Side-chain edits in an antibody Fv against a STAS domain-containing protein

The target is a STAS domain-containing protein from Angustibacter: MTSIASGPSAAPRQRTVVAVLEDAAVAQGLTDLRSRLTEVLSAGDARLVVDVSGLDRISSSVVAALLRAKRKCAARGVDVVVRGSAGQSLGLLTRTGLAAVLDVEDEEA

The starting Fv, numbered sequentially along each chain, is: VH: EVQLQQSGVELVRAGSSVKMSCKASGYDIADFAMNWVKQRPGQGLEWIGYNNPDYGYITYNEKFKGKTTLTVDKSSNTAYMQLRSLTSEDSAVYFCARNLLGSDLFIFDYWGQGTTLTVSS VL: DIQMTQIPSSLSASLGDRVSISCRASQDVLDLLNWYQQKPDGTIKLLIYFLDKLQSGVPSRFSGSGSGTDYSLTISNLEQEDIATYFCQQIDFSGATFGGGTKLEIK

Backbone model:
Amino acid sequence: MTSIASGPSAAPRQRTVVAVLEDAAVAQGLTDLRSRLTEVLSAGDARLVVDVSGLDRISSSVVAALLRAKRKCAARGVDVVVRGSAGQSLGLLTRTGLAAVLDVEDEEA
Amino acid sequence: EVQLQQSGVELVRAGSSVKMSCKASGYDIADFAMNWVKQRPGQGLEWIGYNNPDYGYITYNEKFKGKTTLTVDKSSNTAYMQLRSLTSEDSAVYFCARNLLGSDLFIFDYWGQGTTLTVSS
Amino acid sequence: DIQMTQIPSSLSASLGDRVSISCRASQDVLDLLNWYQQKPDGTIKLLIYFLDKLQSGVPSRFSGSGSGTDYSLTISNLEQEDIATYFCQQIDFSGATFGGGTKLEIK
């Protein structure tokens, strides 16, 4: 809309904060997720991605953390999405019932 | 619509066995785990176990191992629970209940109407 | 072993009242909690899953809340059809544990 002429600008992309959960370091990943969640809730200019492509299994602690992140983000109008790999961690989200209550995306998208 | 239709009232003698049915309609029983729940008169609910035909495994509450056998007949879309060596402690209403959307978490989105079992001496 | 304790075991309230039913776990259940309704004819329905998610077809006067070991089901604007026994249930991968139930009657 401005007279700056490099062509029509794409809408600015929202800043993305990523928390990674992987089997080798689940406890560390959950601690990192709490920190990243605090960051996006305080800043207000970002969305949260929780990357679960490194999980071959899912624990009650991971389920609870994902639901809490969704709940807190929704209360503040912050976007949160869970990213996983097709045929693996996305299948885990279905088997746990989480795909019915979370926004989920394929990492290949 | 999803429905779970259970077999009718059972009056049986102590020491015998009984096999109850739970017929599913509105979905393919092979895609969802089926749970069984016991409710004694005036008591709460006690989970017995579940059969997950998609992944081919059955899990029992420890209290019911040896007492119960859970099976599924995919061709008739029916789940079964057999109780053996019946005693008066087995007199209860028994429910079947489906897990939410293929979940390994225990969230029971649809329930049968219950089968009343009375065990006489 | 996780135990789920419901308080009160029974209660009586008037139409239009707001009531709350308590569910206490013997240890932190990480907000993984469901609520079920058993009508007087014995039929059971899922009301709420994952702490506060309403099952399809459940009226918005039902709500769930809590954290840690302490959870509650709230019914606002009580209606005749809400006569039932209500059960909480811990969500887990190894089995299901139910509370003892709270019988709700309308005076």
């Amino acid at each position: 809309m401005t007279s700056i002429a490099s062509g029509p600008s794409a809408a600015p992309r929202q800043r993305t904060v990523v928390a990674v959960l992987e089997d080798a370091a689940v406890a560390q990943g959950l601690t990192d997720l709490r920190s990243r969640l605090t960051e996006v809730l305080s800043a207000g200019d970002a969305r949260l991605v929780v990357d679960v492509s490194g999980l071959d299994r899912i624990s009650s602690s991971v389920v609870a953390a994902l639901l809490r992140a969704k709940r807190k983000c929704a209360a503040r109008g912050v976007d949160v999405v869970v990213r996983g790999s097709a045929g693996q961690s996305l299948g885990l989200l279905t088997r746990t019932g989480l795909a019915a209550v979370l926004d989920v995306e394929d990492e290949e998208a | 619509e999803v429905q779970l239709q259970q077999s009718g009232v059972e009056l049986v003698r102590a020491g015998s066995s009984v096999k109850m049915s739970c017929k599913a309609s509105g979905y393919d029983i092979a895609d969802f785990a089926m749970n069984w729940v016991k409710q004694r008169p005036g008591q709460g609910l006690e989970w017995i176990g579940y059969n997950n035909p998609d992944y081919g495994y059955i899990t029992y509450n420890e209290k019911f191992k040896g007492k119960t056998t859970l099976t599924v007949d995919k061709s008739s879309n029916t789940a079964y629970m057999q109780l053996r060596s019946l005693t008066s402690e087995d007199s209860a209403v028994y429910f079947c209940a489906r897990n939410l959307l293929g979940s390994d978490l225990f969230i029971f989105d649809y329930w049968g109407q219950g089968t009343t079992l009375t065990v006489s001496s | 072993d996780i135990q789920m304790t419901q308080i009160p075991s029974s209660l009586s309230a008037s139409l239009g009242d707001r009531v709350s039913i308590s569910c206490r776990a013997s240890q932190d259940v990480l907000d993984l909690l469901n609520w079920y309704q058993q009508k007087p004819d014995g039929t059971i329905k899922l009301l709420i899953y994952f702490l506060d998610k309403l099952q399809s077809g459940v009226p918005s006067r039902f709500s769930g809340s809590g954290s840690g070991t302490d959870y509650s089901l709230t019914i606002s604007n009580l209606e005749q059809e809400d006569i039932a026994t209500y059960f909480c249930q811990q969500i887990d991968f190894s089995g299901a544990t139910f509370g003892g139930g709270t019988k709700l009657e309308i005076k």

All structures and binding outcomes here are computed predictions, not measurements.

The first step makes light-chain Leu30Met and Phe50Trp. Leu30, in CDR-L1, only grazes the target, whereas Phe50, in CDR-L2, lies against target Leu67, Gly97, Leu98 and Val101. Predicted binding is weaker, and the starting Fv remains the working design. No reliable complex emerges; the larger indole may fit this hydrophobic patch poorly.

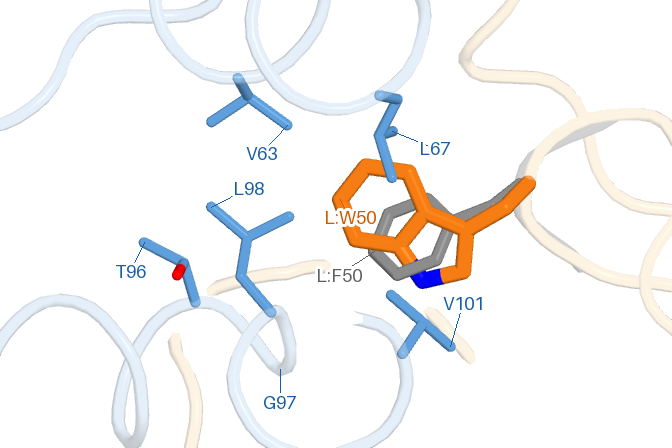
Light-chain Phe50Trp on the earlier pose near target Leu67, Leu98 and Val101, with the old side chain gray, the new orange and the target blue. Each close-up shows one of several predicted models, with close polar atoms joined by dashes; the text goes by what most predictions agree on, which may be fewer bonds.

Next come heavy-chain Ser103Asp, in CDR-H3, and light-chain Leu32Phe. Ser103 hydrogen-bonds to the backbone of target Arg95 and touches Thr96, while Leu32 meets target Ser60. The pair is predicted to weaken binding and is dropped. The pose is uncertain, but aspartate cannot donate a hydrogen bond as the serine hydroxyl can.

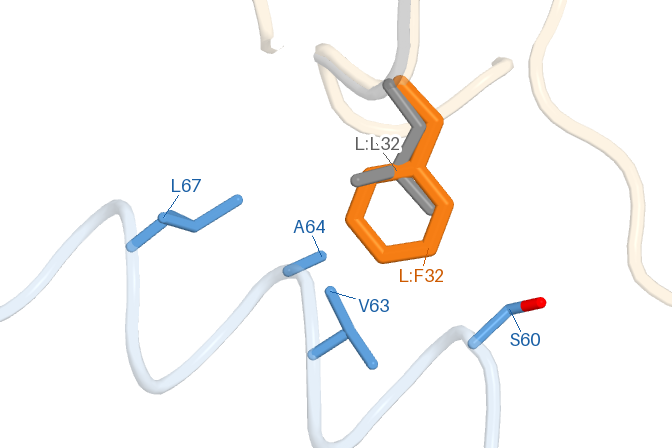
Light-chain Leu32Phe on the earlier pose near target Ser60 and Val63.

Heavy-chain Tyr55Asp and Gly102Asp alter two neighbors of target Arg95: the CDR-H2 tyrosine rests against it and the glycine brushes it. Predicted binding is reduced, so neither edit stays. No dependable pose results; charges complementary to the arginine perhaps fail to compensate for lost aromatic packing or glycine flexibility.

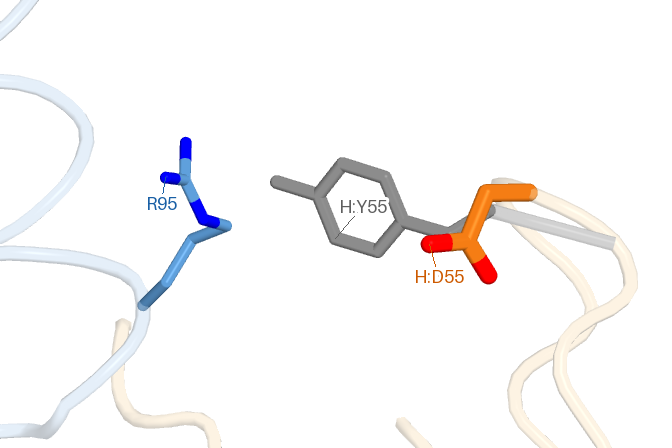
Heavy-chain Tyr55Asp on the earlier pose near target Arg95.

Heavy-chain Leu101Thr is then paired with light-chain Lys53Ile. Leu101 scarcely reaches target Thr94, and Lys53 leans on target Val101. Predicted binding is much stronger, and this becomes the working design. Thr101 hydrogen-bonds to the backbone of target Thr94 and Ile53 keeps the valine contact, although light-chain Asp31 loses its salt bridge to target Arg71. A hydroxyl suits exposed backbone and isoleucine suits a nonpolar neighbor, so either edit could be responsible.

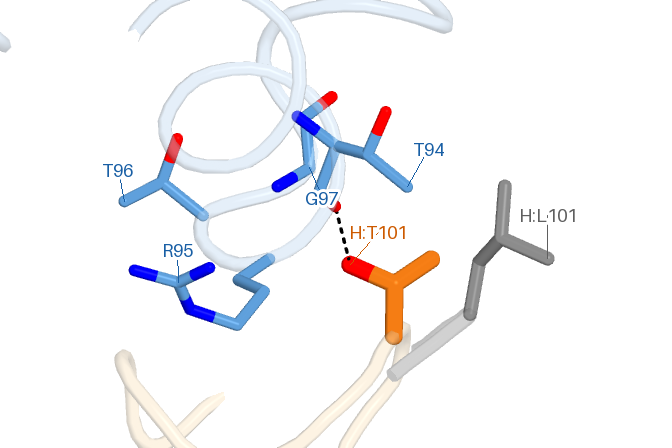
Heavy-chain Leu101Thr beside target Thr94 to Gly97.

Heavy-chain Asp104Leu and Leu105Pro follow. Asp104 forms a salt bridge with target Arg95, and Leu105 sits against target Val63 and Thr96. The step is predicted to be very harmful and is discarded. The Fv cannot be placed reliably, possibly because proline shortens the hydrophobic reach and constrains CDR-H3.

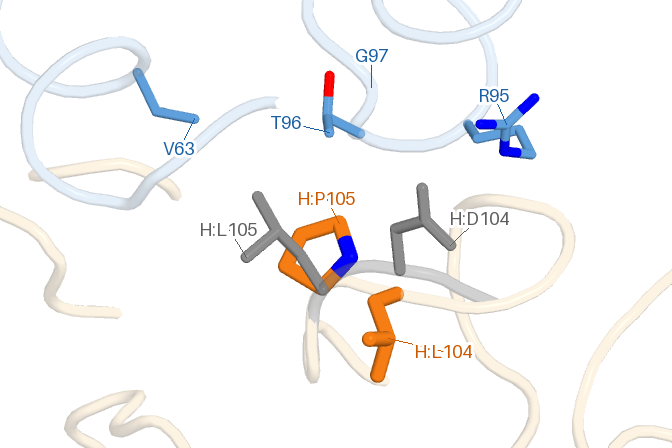
Heavy-chain Asp104Leu and Leu105Pro on the earlier pose near target Val63, Arg95 and Thr96.

Heavy-chain Leu105Pro is next combined with Asp54Tyr, which replaces a CDR-H2 residue lacking steady target contact. Predicted binding is again far weaker, and the working design stands. This variant also has no credible pose, and suspicion falls on the shared proline.

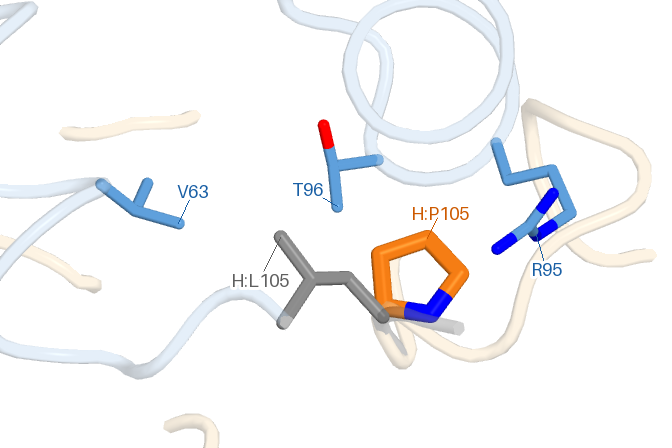
Heavy-chain Leu105Pro on the earlier pose near target Val63 and Thr96.

Heavy-chain Asp54Tyr returns with Leu100Arg, at a leucine that skims target Gly97. Predicted binding is reduced and the pair is set aside. Tyr54 now touches and hydrogen-bonds to target Arg95, but Arg100 finds no steady partner. Losing the heavy-chain Thr101 hydrogen bond and Asp104 salt bridge may outweigh the gain.

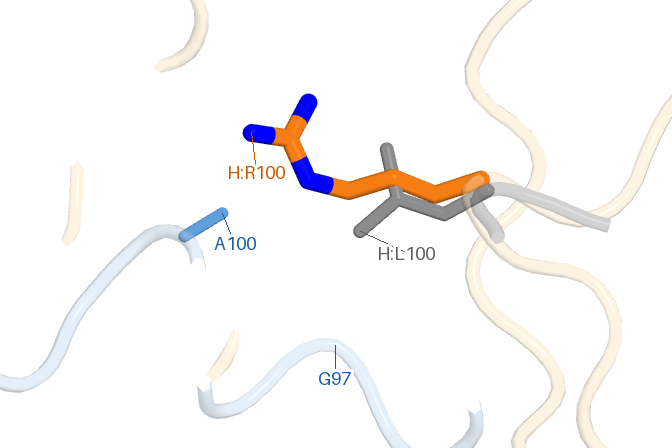
Heavy-chain Leu100Arg beside target Gly97 and Ala100.

Light-chain Phe50Leu and Asp52Arg change the ring on the hydrophobic patch and an aspartate salt-bridged to target Arg71. They are predicted to weaken binding greatly and are not kept. Without a trustworthy pose, repulsion between the arginines and reduced packing are both plausible causes.

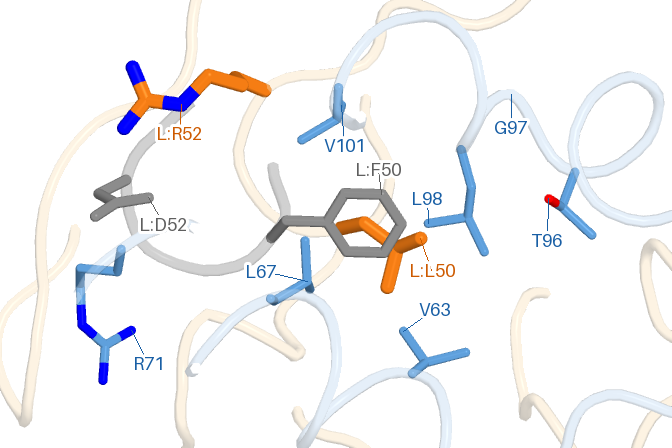
Light-chain Phe50Leu and Asp52Arg beside target Leu67, Arg71 and Leu98.

The next step makes heavy-chain Asp104Val, at the partner of target Arg95, and light-chain Leu30Lys, at a leucine now resting on target Ser60. Predicted binding is weaker, and both are dropped. Val104 lies against target Arg95 with a backbone hydrogen bond, and Lys30 hydrogen-bonds to target Ser61. These may not repay the loss of the salt bridge and the heavy-chain Thr101 hydrogen bond.

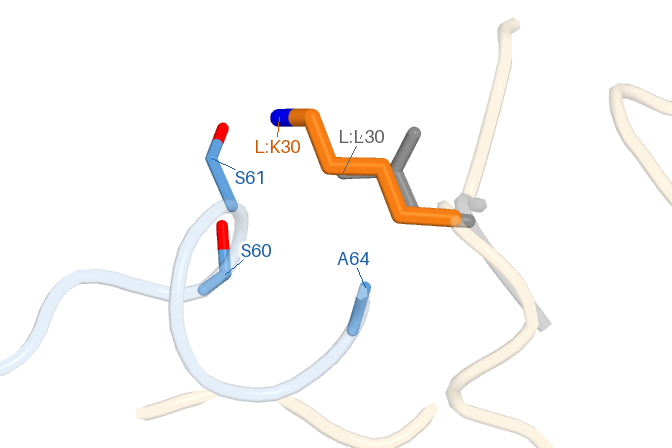
Light-chain Leu30Lys beside target Ser60, Ser61 and Ala64.

Heavy-chain Leu105Phe and light-chain Phe93Leu exchange side chains over target Val63 and Thr96; Phe93, in CDR-L3, also covers target Ile58, Ser59 and Ser60. The exchange is predicted to be harmful and is rejected. Phe105 keeps the leucine's contacts and adds target Ser60, but Leu93 only grazes that serine. The relocated ring apparently cannot replace the original's broad coverage.

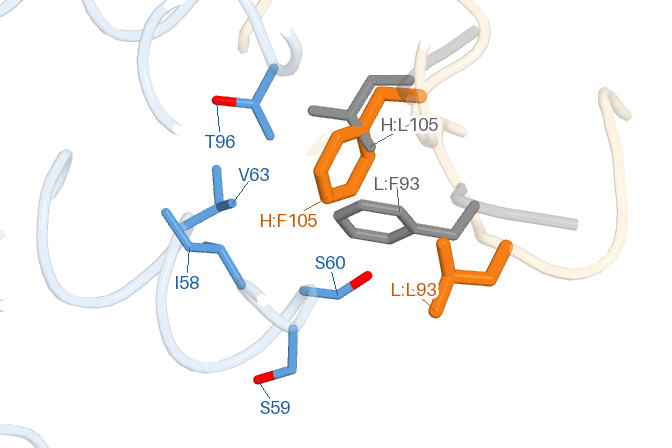
Heavy-chain Leu105Phe and light-chain Phe93Leu beside target Ile58, Ser60, Val63 and Thr96.

Heavy-chain Thr101Val and Leu105Ile alter the hydrogen-bond partner of target Thr94 and the leucine on target Val63 and Thr96. Predicted binding is greatly reduced, leaving the working design as it is. The pose shifts, Val101 has no steady contact, and Ile105 retains only target Val63. Both edits roughly preserve size, which suggests that the hydroxyl, the leucine's branching, or both matter.

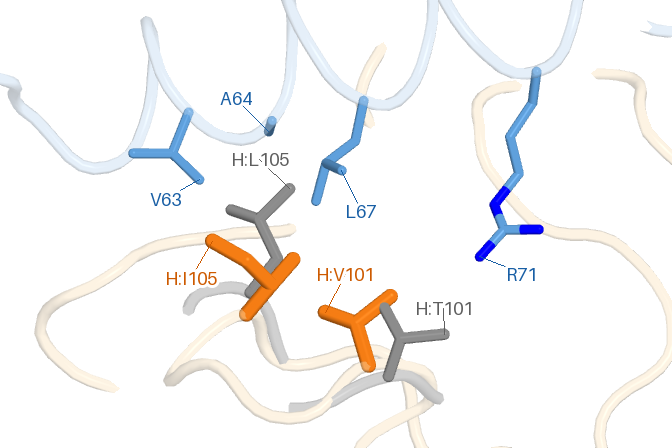
Heavy-chain Thr101Val and Leu105Ile, with the old binder on the new pose, and target Val63, Leu67 and Arg71.

Heavy-chain Leu105Thr and light-chain Leu32Ser replace that same heavy-chain leucine and the one touching target Ser60. Predicted binding is much weaker, and neither is retained. No convincing complex is found; small polar side chains probably fill these spaces less well.

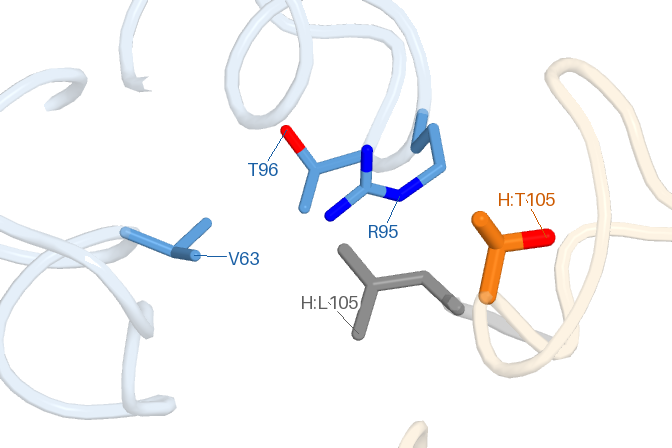
Heavy-chain Leu105Thr on the earlier pose near target Val63 and Thr96.

Light-chain Leu32Pro and Asp52Tyr then change residues contacting target Ser60 and Arg71, respectively. This step is predicted to be very harmful and is discarded. The pose is unresolved, but tyrosine cannot form the salt bridge, and proline may distort CDR-L1.

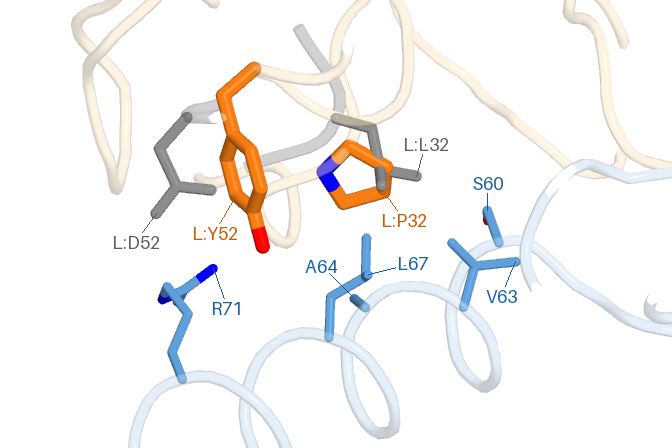
Light-chain Leu32Pro and Asp52Tyr beside target Ser60 and Arg71.

Heavy-chain Leu100Pro and Ile107Leu involve residues that only brush target Gly97 and Thr96, respectively. They are predicted to weaken binding and are dropped. Both new residues remain marginal, yet the pose shifts and heavy-chain Thr101, Asp104 and Leu105 each lose an interaction. The edited positions may therefore help shape CDR-H3.

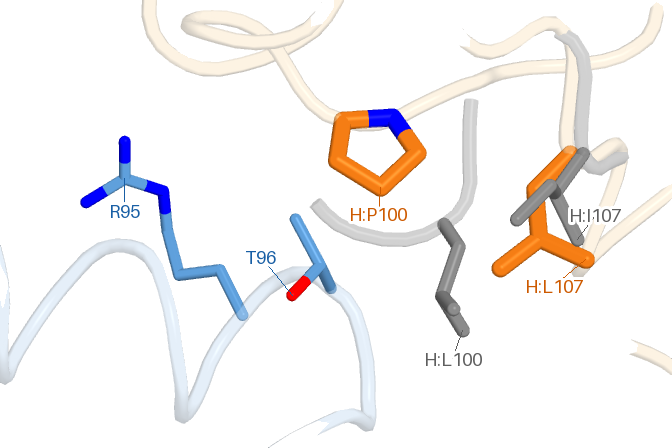
Heavy-chain Leu100Pro and Ile107Leu, with the old binder on the new pose, and target Arg95 and Thr96.

Heavy-chain Thr101Leu and Asp104Val replace the polar partners of target Thr94 and Arg95. Predicted binding is far weaker, so the working design stays. No reliable pose is obtained. The earlier Val104 variant kept Thr101 and lost less, hinting that leucine is unwelcome at 101.

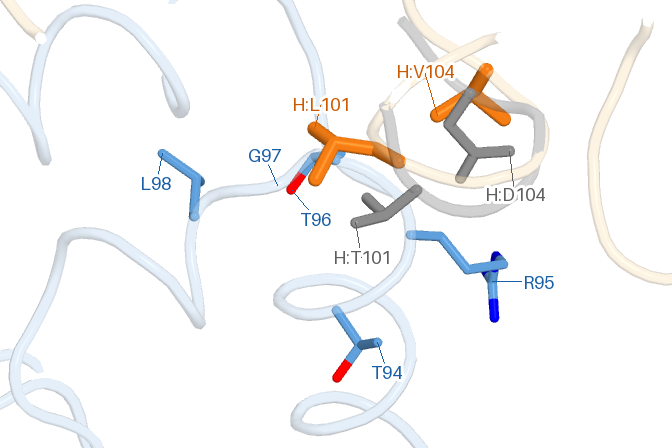
Heavy-chain Thr101Leu and Asp104Val on the earlier pose near target Thr94 and Arg95.

Heavy-chain Asp104Pro and Leu105Pro change the adjacent residues spanning target Arg95, Thr96 and Val63. Predicted binding is sharply reduced and the variant is rejected. Its placement is uncertain; consecutive prolines probably force an unsuitable loop shape.

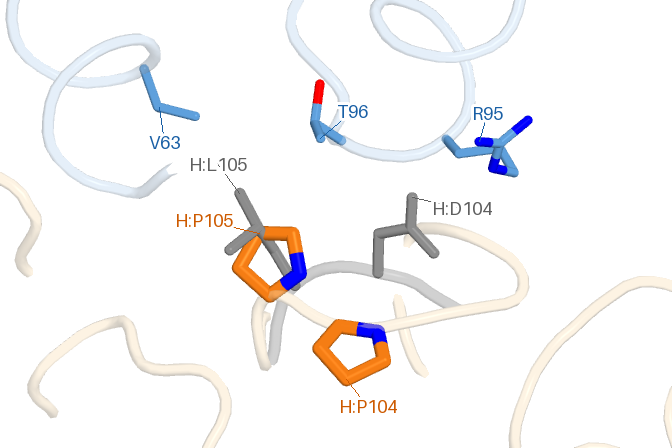
Heavy-chain Asp104Pro and Leu105Pro on the earlier pose near target Val63, Arg95 and Thr96.

Heavy-chain Thr101Ser and Asp104Leu revisit the hydrogen bond to target Thr94 and the salt bridge to target Arg95. Predicted binding is improved, and both edits enter the working design. Ser101 lightly touches target Thr94 to Gly97, while Leu104 lies against target Arg95 and Thr96 and makes a backbone-to-backbone hydrogen bond with the arginine. Broader packing may compensate for the two lost polar interactions, though neither edit is tested alone. The result also points to proline as the liability when Leu104 was first tried.

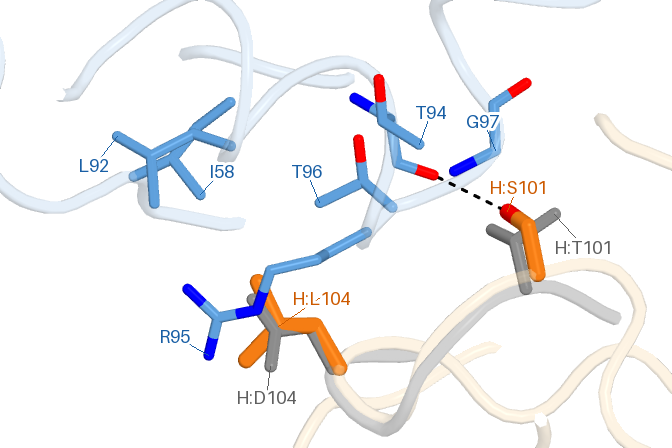
Heavy-chain Thr101Ser and Asp104Leu beside target Thr94, Arg95 and Thr96.

Light-chain Asp31Tyr and Leu51Lys alter an aspartate just within reach of target Arg68 and Arg71 and a leucine resting on the latter. The pair is predicted to weaken binding greatly and is not kept. There is no dependable pose, but removing a negative charge and adding a positive one beside two arginines is probably unfavorable.

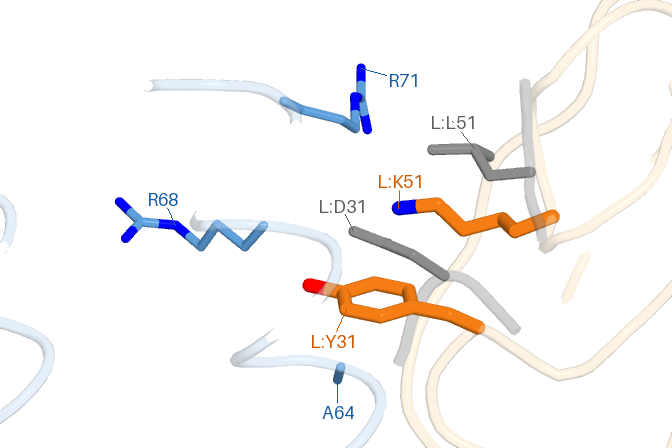
Light-chain Asp31Tyr and Leu51Lys beside target Arg68 and Arg71.

The best design overall carries heavy-chain Leu101Ser and Asp104Leu and light-chain Lys53Ile. Its predicted binding is much stronger than that of the starting Fv, and its interface is modelled with moderate confidence. Its sequence is: VH: EVQLQQSGVELVRAGSSVKMSCKASGYDIADFAMNWVKQRPGQGLEWIGYNNPDYGYITYNEKFKGKTTLTVDKSSNTAYMQLRSLTSEDSAVYFCARNLSGSLLFIFDYWGQGTTLTVSS VL: DIQMTQIPSSLSASLGDRVSISCRASQDVLDLLNWYQQKPDGTIKLLIYFLDILQSGVPSRFSGSGSGTDYSLTISNLEQEDIATYFCQQIDFSGATFGGGTKLEIK

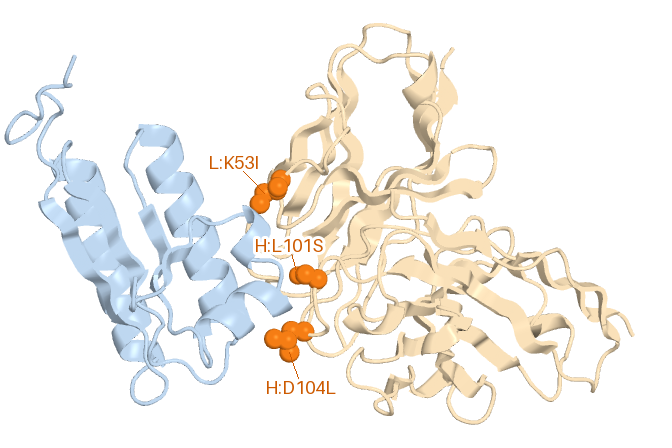
The final complex, with the target pale blue, the binder pale orange and side chains that differ from the start as orange spheres.

Against this target, the predictions favor a largely hydrophobic interface with an acidic edge. Heavy-chain Leu105 and light-chain Phe93 cover target Val63 and Thr96, light-chain Phe50 covers target Leu67, Leu98 and Val101, and light-chain Tyr49 and Ile53 also meet that last valine. Light-chain Leu30 and Leu32 lie over target Ser60, while light-chain Leu51 and Asp52 offer target Arg71 packing and a negative charge. Along target Thr94 to Gly97, the favored combination is a small hydroxyl-bearing residue at heavy-chain 101 and leucine at 104, with no salt bridge to target Arg95 required.

The predictions disfavor proline in the contacting loops, replacing heavy-chain Leu105 or either light-chain phenylalanine at the interface, and placing positive charge near target Arg71. Because every step changes two residues, these preferences are inferences, firmest where several steps agree.